Substitutions in a minibinder against 6-carboxy-5,6,7,8-tetrahydropterin synthase

The target was 6-carboxy-5,6,7,8-tetrahydropterin synthase from a Deltaproteobacteria bacterium.

Target sequence: MFTVYKERIFSAAHQVLEPDGTLEPVHGHNWRLKVHVSARGLDQRAMVIDFHHLDRVMTEVLSPFEGRLLNDVPPFHDTSPTAENVARHLFETIARRIDDDRVRVRRVELWETEDACAIFERPPSGIES

Starting binder sequence: MKRFIIVVDEDELEKVLEKAKEYLGGDPEVEPRPVSKTPDRLLELYRVTKGDVEISIFVVYKL

Backbone model:
């Protein structure tokens, strides 16, 4: 099993619920996204995935969020833009663009700050190779 | 690229913009754009850039 990753930073604001049920003030973050992609075998160019292709997919997926209030960008009209929900959404969206018979997105890490990270990943499974 | 981000109220915008320009030096690019508007608030983004440094200033205006 080979695994590679790329990182991207995007700047966006969000609001989530306070413990008292009110909406928090606007918070802005430089979100750091790390996407892990795995394959059992390499392609004809001896790669899991071309890093330029992965980078382009990440750029395209992140562009609707860059410089925005996440609460106004689908699907976060209806789902709170917590780091967890954003990480899950980014995993699913990138996987739809990348996954094939050989190649799988395995894990997304979304850093809200330097020390706060939400992770969404496929369960470890001896079955999915 | 080095990225910085801050959220401010409209009363703070002028001071923060001036500090950002002073930090970057020279003649940095400044581009305001609307981000979000509800009946009770407007959110704008001022992005100040020079070289590989980007400062994002989200401004909250109470309506």
């Amino acid at each position: 099993m080979f695994t590679v990753y790329k990182e991207r930073i995007f700047s966006a604001a969000h609001q989530v619920l306070e413990p008292d049920g009110t909406l928090e003030p606007v918070h802005g973050h430089n979100w750091r996204l790390k996407v892990h992609v795995s394959a059992r075998g390499l392609d004809q160019r001896a790669m899991v995935i071309d890093f330029h292709h992965l980078d382009r997919v990440m750029t395209e997926v992140l562009s609707p969020f860059e410089g925005r209030l996440l609460n106004d960008v689908p699907p976060f009209h209806d789902t709170s833009p917590t780091a967890e929900n954003v990480a899950r959404h980014l995993f699913e969206t990138i996987a739809r663009r990348i996954d094939d018979d050989r190649v799988r997105v395995r894990r997304v890490e979304l850093w809200e700050t330097e020390d706060a990270c939400a992770i969404f990943e496929r369960p470890p499974s001896g079955i999915e190779s | 690229m080095k990225r910085f981000i801050i959220v401010v109220d409209e009363d703070e915008l002028e001071k923060v913009l001036e500090k950002a320009k002073e930090y970057l030096g020279g003649d940095p690019e400044v581009e305001p754009r609307p981000v979000s508007k509800t009946p009770d608030r407007l959110l704008e983004l001022y992005r100040v850039t020079k070289g590989d440094v980007e400062i994002s200033i989200f401004v909250v205006y109470k309506l």

All structures and binding outcomes here were computed rather than measured.

The first trial tested L45Y+F58L, and the predicted verdict was strongly detrimental. In the starting binder, Leu45 rested against target Gly67, while Phe58 covered target Ala12, Ala13 and Gly67. The variant could not be placed reliably. Such small target residues probably demand a close fit, which either substitution could have spoiled.

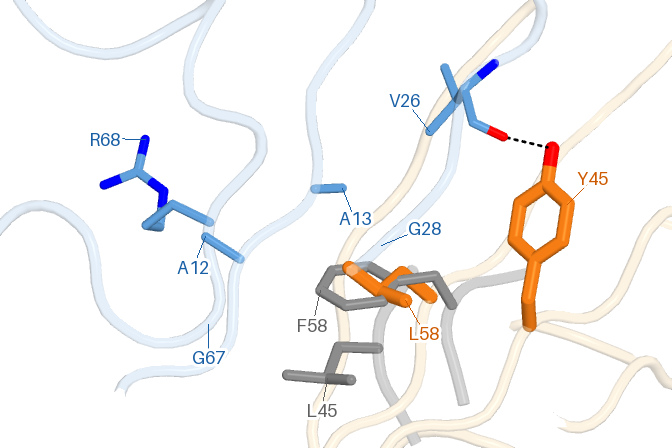
F58L and L45Y near target Ala12, Ala13 and Gly67, with old side chains gray, new ones orange and target residues blue. In every panel, a dashed line is a polar contact in that particular model; some don't hold up in repeat predictions, and the text doesn't count them.

As for R41Q+V60I, the binder ended up with weaker predicted binding and no dependable pose, so the starting design stayed. Binder Arg41 had only grazed target Gln15 and Leu69, whereas binder Val60 had packed against target Val26. Isoleucine may have crowded that hydrophobic contact, though its effect was not isolated.

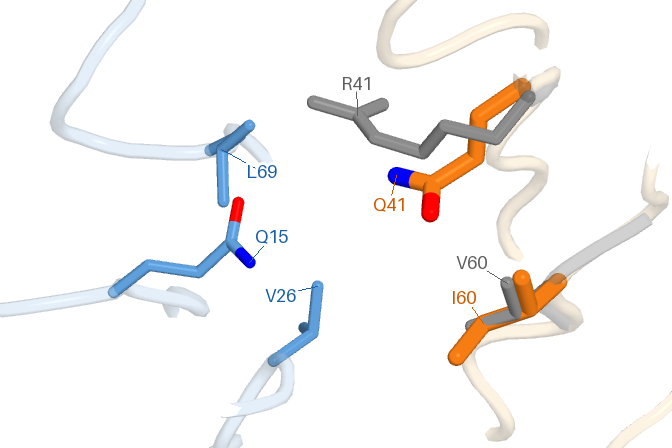
R41Q and V60I with target Gln15, Val26 and Leu69.

Taken together, P39K+E54M was predicted to tighten binding. Binder position 39, in a loop, made no lasting contact either way. Binder Glu54 had sat near target Glu66, and methionine, which brushed target Ser11 and Glu66, plausibly relieved the repulsion between those acids. Binder Arg3 also gained a hydrogen bond to the target's Ile9 backbone and packing against its Asn30. This became the best design so far.

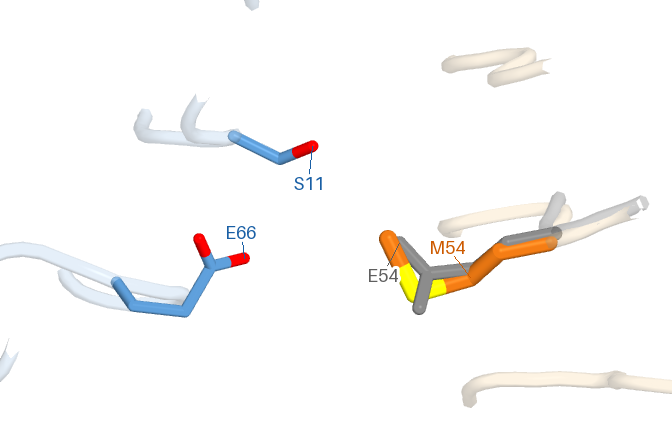
E54M with target Ser11 and Glu66.

V7N+F58D was flagged for a large predicted affinity loss. Binder Val7 had leaned on target His27, and the variant found no clear binding position. Aspartate replaced the binder's Phe58 ring with a charge, probably costly to bury against the target's alanines.

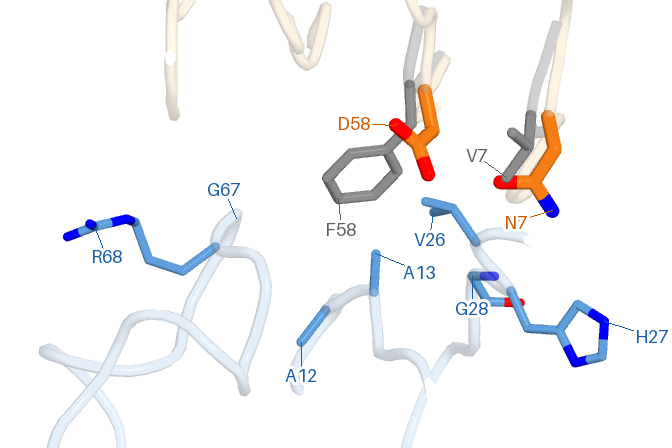
F58D and V7N laid onto the earlier design's pose, with target Ala12, Ala13, His27 and Gly67.

With L13A+S56N+F58W, predicted engagement faded sharply, leaving no trustworthy pose. The binder's Leu13, in a helix, had made no steady target contact, its Ser56 had skimmed target Ser11, and its Phe58 had covered the alanine patch. Shortening the leucine might have weakened the binder's own fold, but the contacts did not identify a culprit.

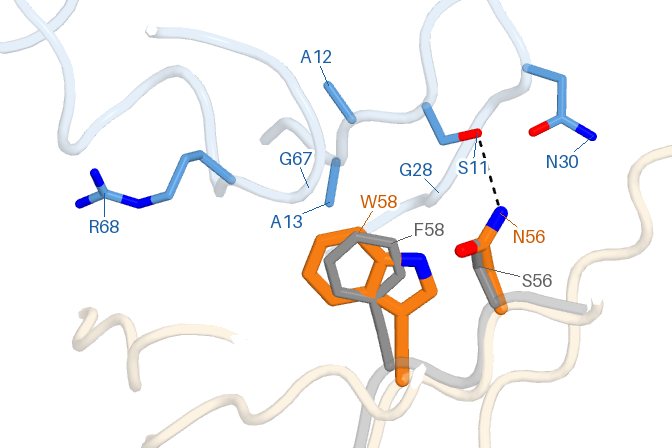
F58W and S56N with target Ser11, Ala12, Ala13, Asn30 and Gly67.

In silico, the affinity of V35Q+L45F+S56E declined steeply relative to the best design so far. Binder Val35 had packed against target Arg68 and Leu69, with binder Leu45 alongside on target Gly67. Added polarity and bulk there, or the new acid at binder position 56, could explain why the variant failed to dock convincingly.

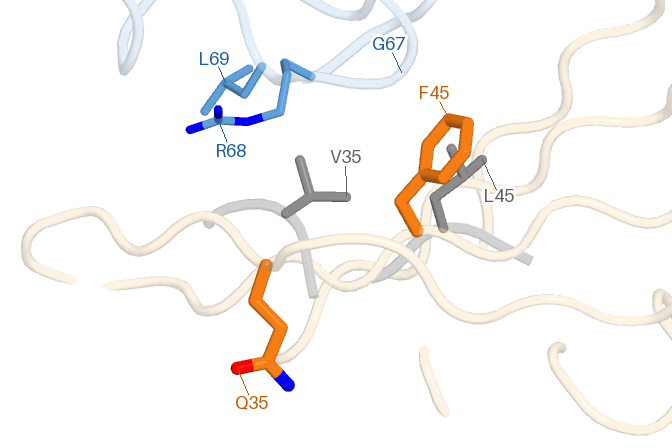
V35Q and L45F with target Gly67, Arg68 and Leu69.

The computed verdict on R3V+F4G was severely detrimental, with no settled pose. Binder Arg3 had hydrogen-bonded to target Ile9, Ser11 and Asn30 and formed a salt bridge with target Glu66, while binder Phe4 had just reached Asn30. Valine lacks arginine's reach and charge, and glycine tends to loosen a strand, so both may have contributed.

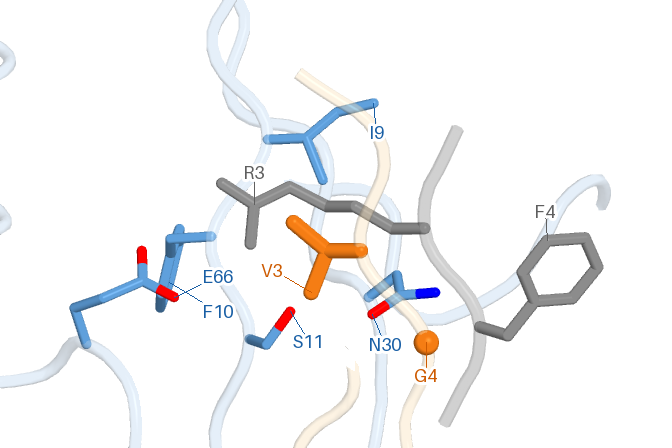
R3V and F4G with target Ile9, Ser11, Asn30 and Glu66.

As for M54H+F58V, the binder ended up binding far worse in the prediction, and its placement was uncertain. Its Met54 had touched the target only lightly, so the likelier cause was a valine too short to cover target Ala12, Ala13 and Gly67.

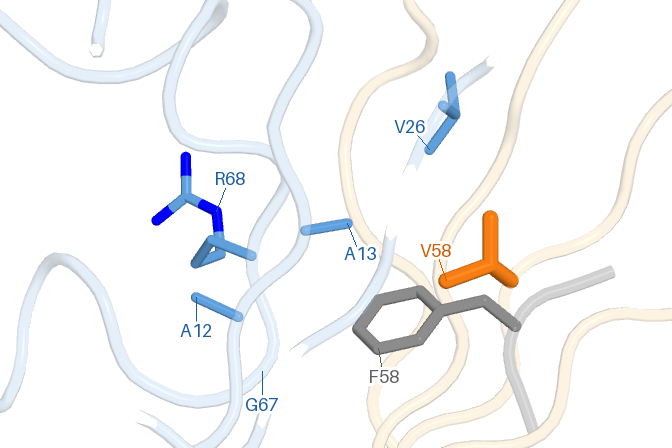
F58V with target Ala12, Ala13 and Gly67.

As a pair, R3A+F58Y was expected to bind much less tightly than the best design so far. No reliable complex emerged. Alanine could not supply binder Arg3's salt bridge, and tyrosine added a hydroxyl to a ring that had faced the target's alanines. Losing the arginine might have been enough, leaving tyrosine's effect unknown.

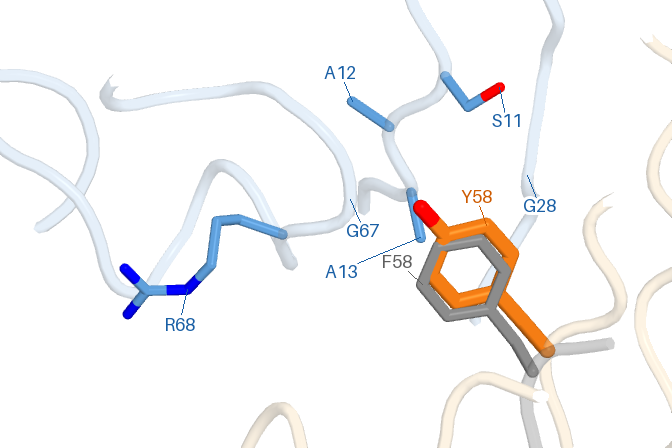
F58Y with target Ser11, Ala12, Ala13 and Gly67.

The flag on R3W+R47K was a large computed affinity loss, without a credible pose. Both binder arginines had formed salt bridges with target Glu66. Tryptophan removed one charge and lysine shortened the reach of the other, which probably undermined that pairing.

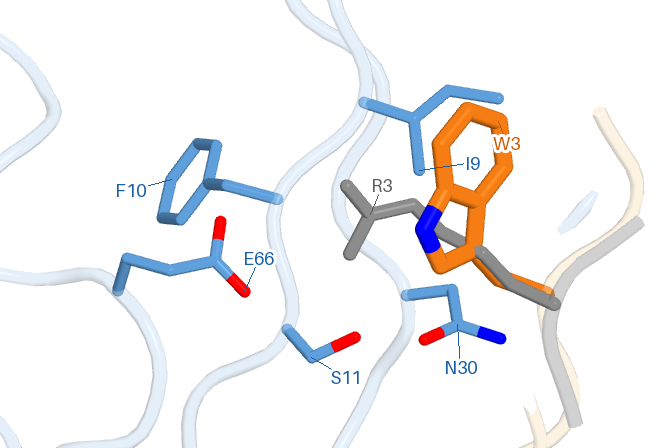
R3W with target Ile9, Ser11, Asn30 and Glu66.

With I5V+V7T+F58W, modelled engagement intensified. Binder Trp58 kept the contacts with target Ala12, Ala13 and Gly67 and spread onto Ser11, Gly28 and Arg68. At binder position 7, threonine traded packing on target His27 for a hydrogen bond to the target's Gly28 backbone. Binder Val5 retained target Gly28 and His29 but lost Asn30, and binder Arg3 lost its hydrogen bonds to target Ile9, Ser11 and Asn30. The broader ring and new bond apparently outweighed those losses, so tryptophan's earlier failure seemed to depend on its context. All three substitutions were carried forward.

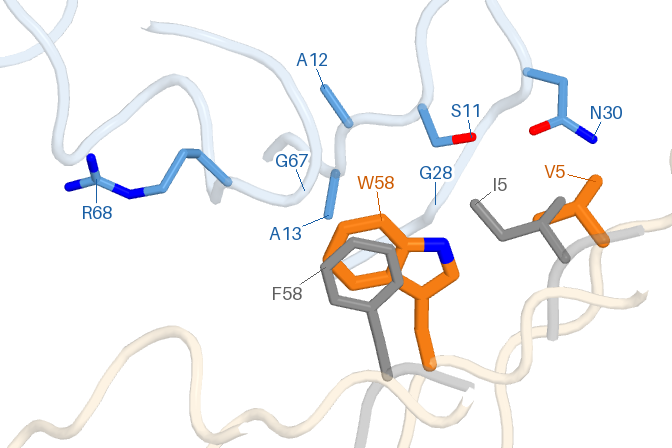
F58W and I5V with target Ser11, Ala12, Ala13, Gly28, Asn30, Gly67 and Arg68.

In silico, the affinity of V35M+V60I fell far below that of the best design so far, and the pose was unresolved. Binder Val35 had fitted against target Arg68 and Leu69, while binder Val60 by then only grazed target Val26. Both substitutions added bulk, perhaps where there was little room.

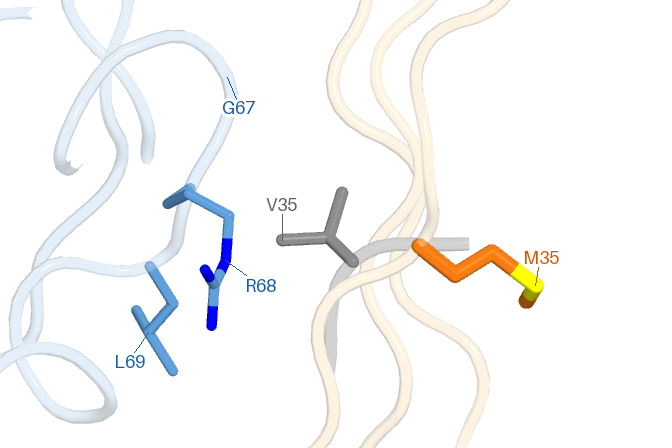
V35M with target Gly67, Arg68 and Leu69.

For T7V+R47M, the predicted verdict was heavily detrimental, with no convincing placement. The binder gave up Thr7, which had hydrogen-bonded to target Gly28, and Arg47, which had paired with target Glu66. Earlier designs had docked with Val7, making the lost salt bridge the stronger suspect.

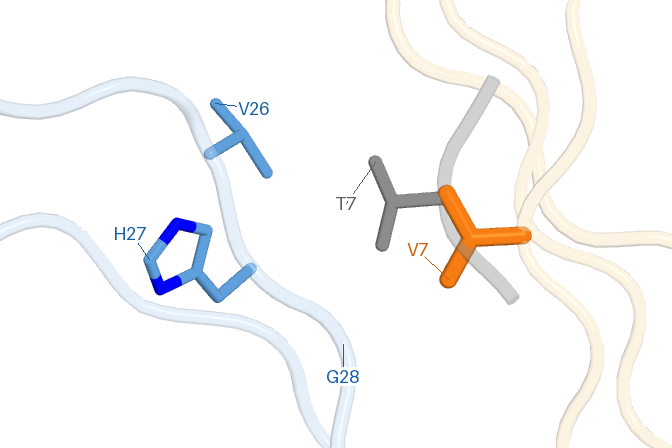
T7V with target Val26, His27 and Gly28.

As for F4Y+V16A, the binder ended up with better predicted binding, and both substitutions were kept. Where binder Phe4 had scarcely met target Asn30, Tyr4 made a backbone hydrogen bond to it, which may reflect better strand seating rather than anything the hydroxyl did directly. Binder position 16, in the helix, had no steady target contact before or after.

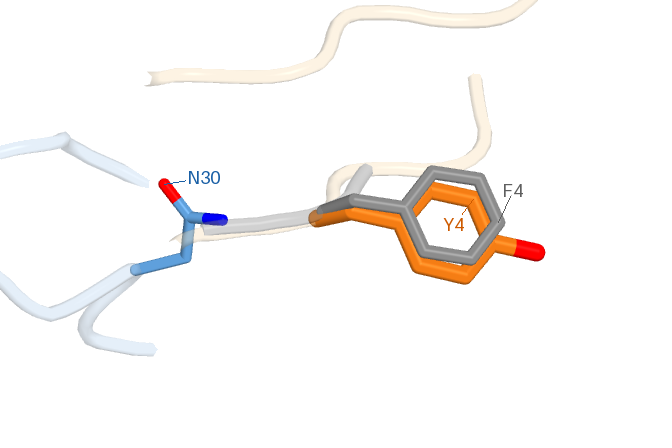
F4Y with target Asn30.

Taken together, R3E+Y4N was predicted to bind far less tightly and gave no dependable pose. Binder Arg3 had packed against target Ile9 and Asn30 and was again hydrogen-bonded to Ser11. Glutamate there might have been repelled by target Glu66, while asparagine, a poorer strand former, could have disturbed the backbone bond made by binder Tyr4.

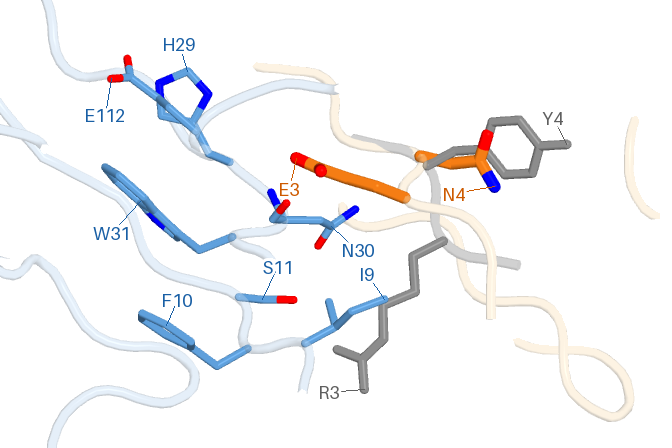
R3E and Y4N laid onto the earlier design's pose, with target Ile9, Ser11 and Asn30.

P32V+S56N was flagged for a predicted affinity gain and became the best design so far. Binder Ser56 had only brushed target Ser11 and Asn30, whereas Asn56 hydrogen-bonded to both, plausibly because its amide reached farther. Binder Arg3 also recovered its backbone hydrogen bond to target Asn30. Binder position 32 made no lasting contact either way, although removing a proline from a strand could have helped indirectly.

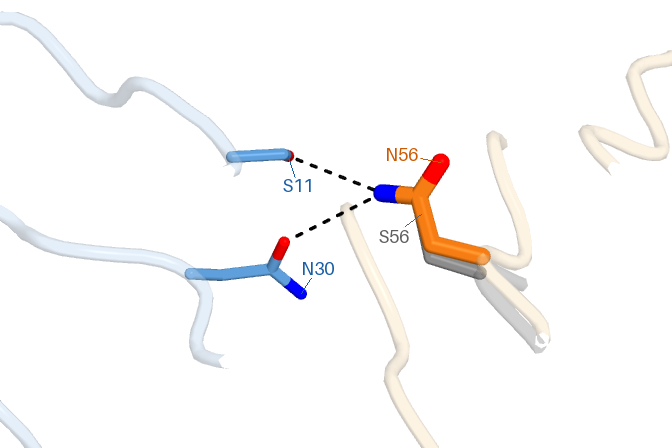
S56N with target Ser11 and Asn30.

With R3K+V35I+L43K, predicted engagement faded drastically, and no clear pose remained. Lysine kept binder Arg3's charge but offered fewer hydrogen-bonding options toward target Ile9 and Ser11. Isoleucine enlarged binder Val35 beside target Arg68 and Leu69, and the other lysine put a charge where binder Leu43 had nestled against target Val26 and Leu69. Any of these could have been responsible.

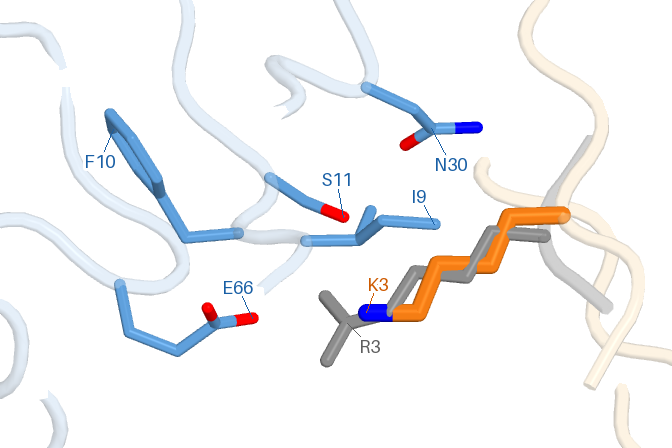
R3K with target Ile9, Ser11, Asn30 and Glu66.

The best design overall carried F4Y+I5V+V7T+V16A+P32V+P39K+E54M+S56N+F58W. It had a confidently modelled interface and was predicted to bind far better than the start.

Final binder sequence: MKRYVITVDEDELEKALEKAKEYLGGDPEVEVRPVSKTKDRLLELYRVTKGDVMINIWVVYKL

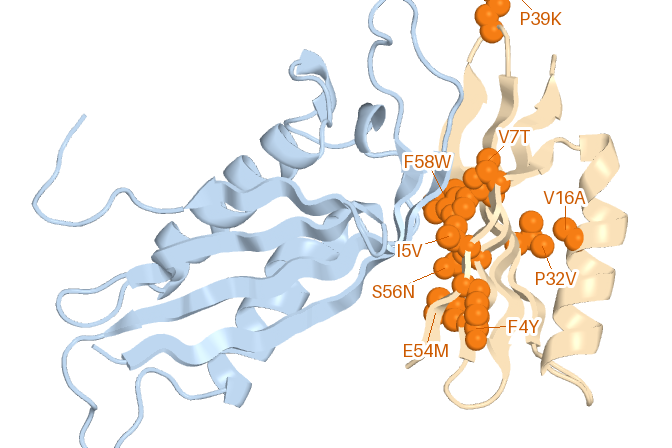
The final complex, with the target pale blue, the binder pale orange and side chains that differ from the start as orange spheres.

Against this target, the predictions favored a broad aromatic at binder position 58, with tryptophan covering target Ala12, Ala13, Gly28 and Gly67. Around it they favored hydrogen bonds, from binder Thr7 to target Gly28, binder Asn56 to target Ser11 and Asn30, and binder Tyr4 to Asn30 by way of backbone. They also favored keeping binder Arg3 and Arg47 opposite target Glu66, with a neutral residue at binder position 54.

The remaining contacts came from aliphatic binder residues, with Val5 on target Gly28 to Asn30, and Val35, Leu43 and Leu45 across target Val26 and Gly67 to Leu69. Binder Ser36, never varied, hydrogen-bonded to target Asp72. The predictions disfavored variants that replaced either interface arginine, shrank position 58, or added bulk or polarity at binder positions 35, 43, 45 or 60. Every trial combined substitutions, so these preferences for single positions remain inferences.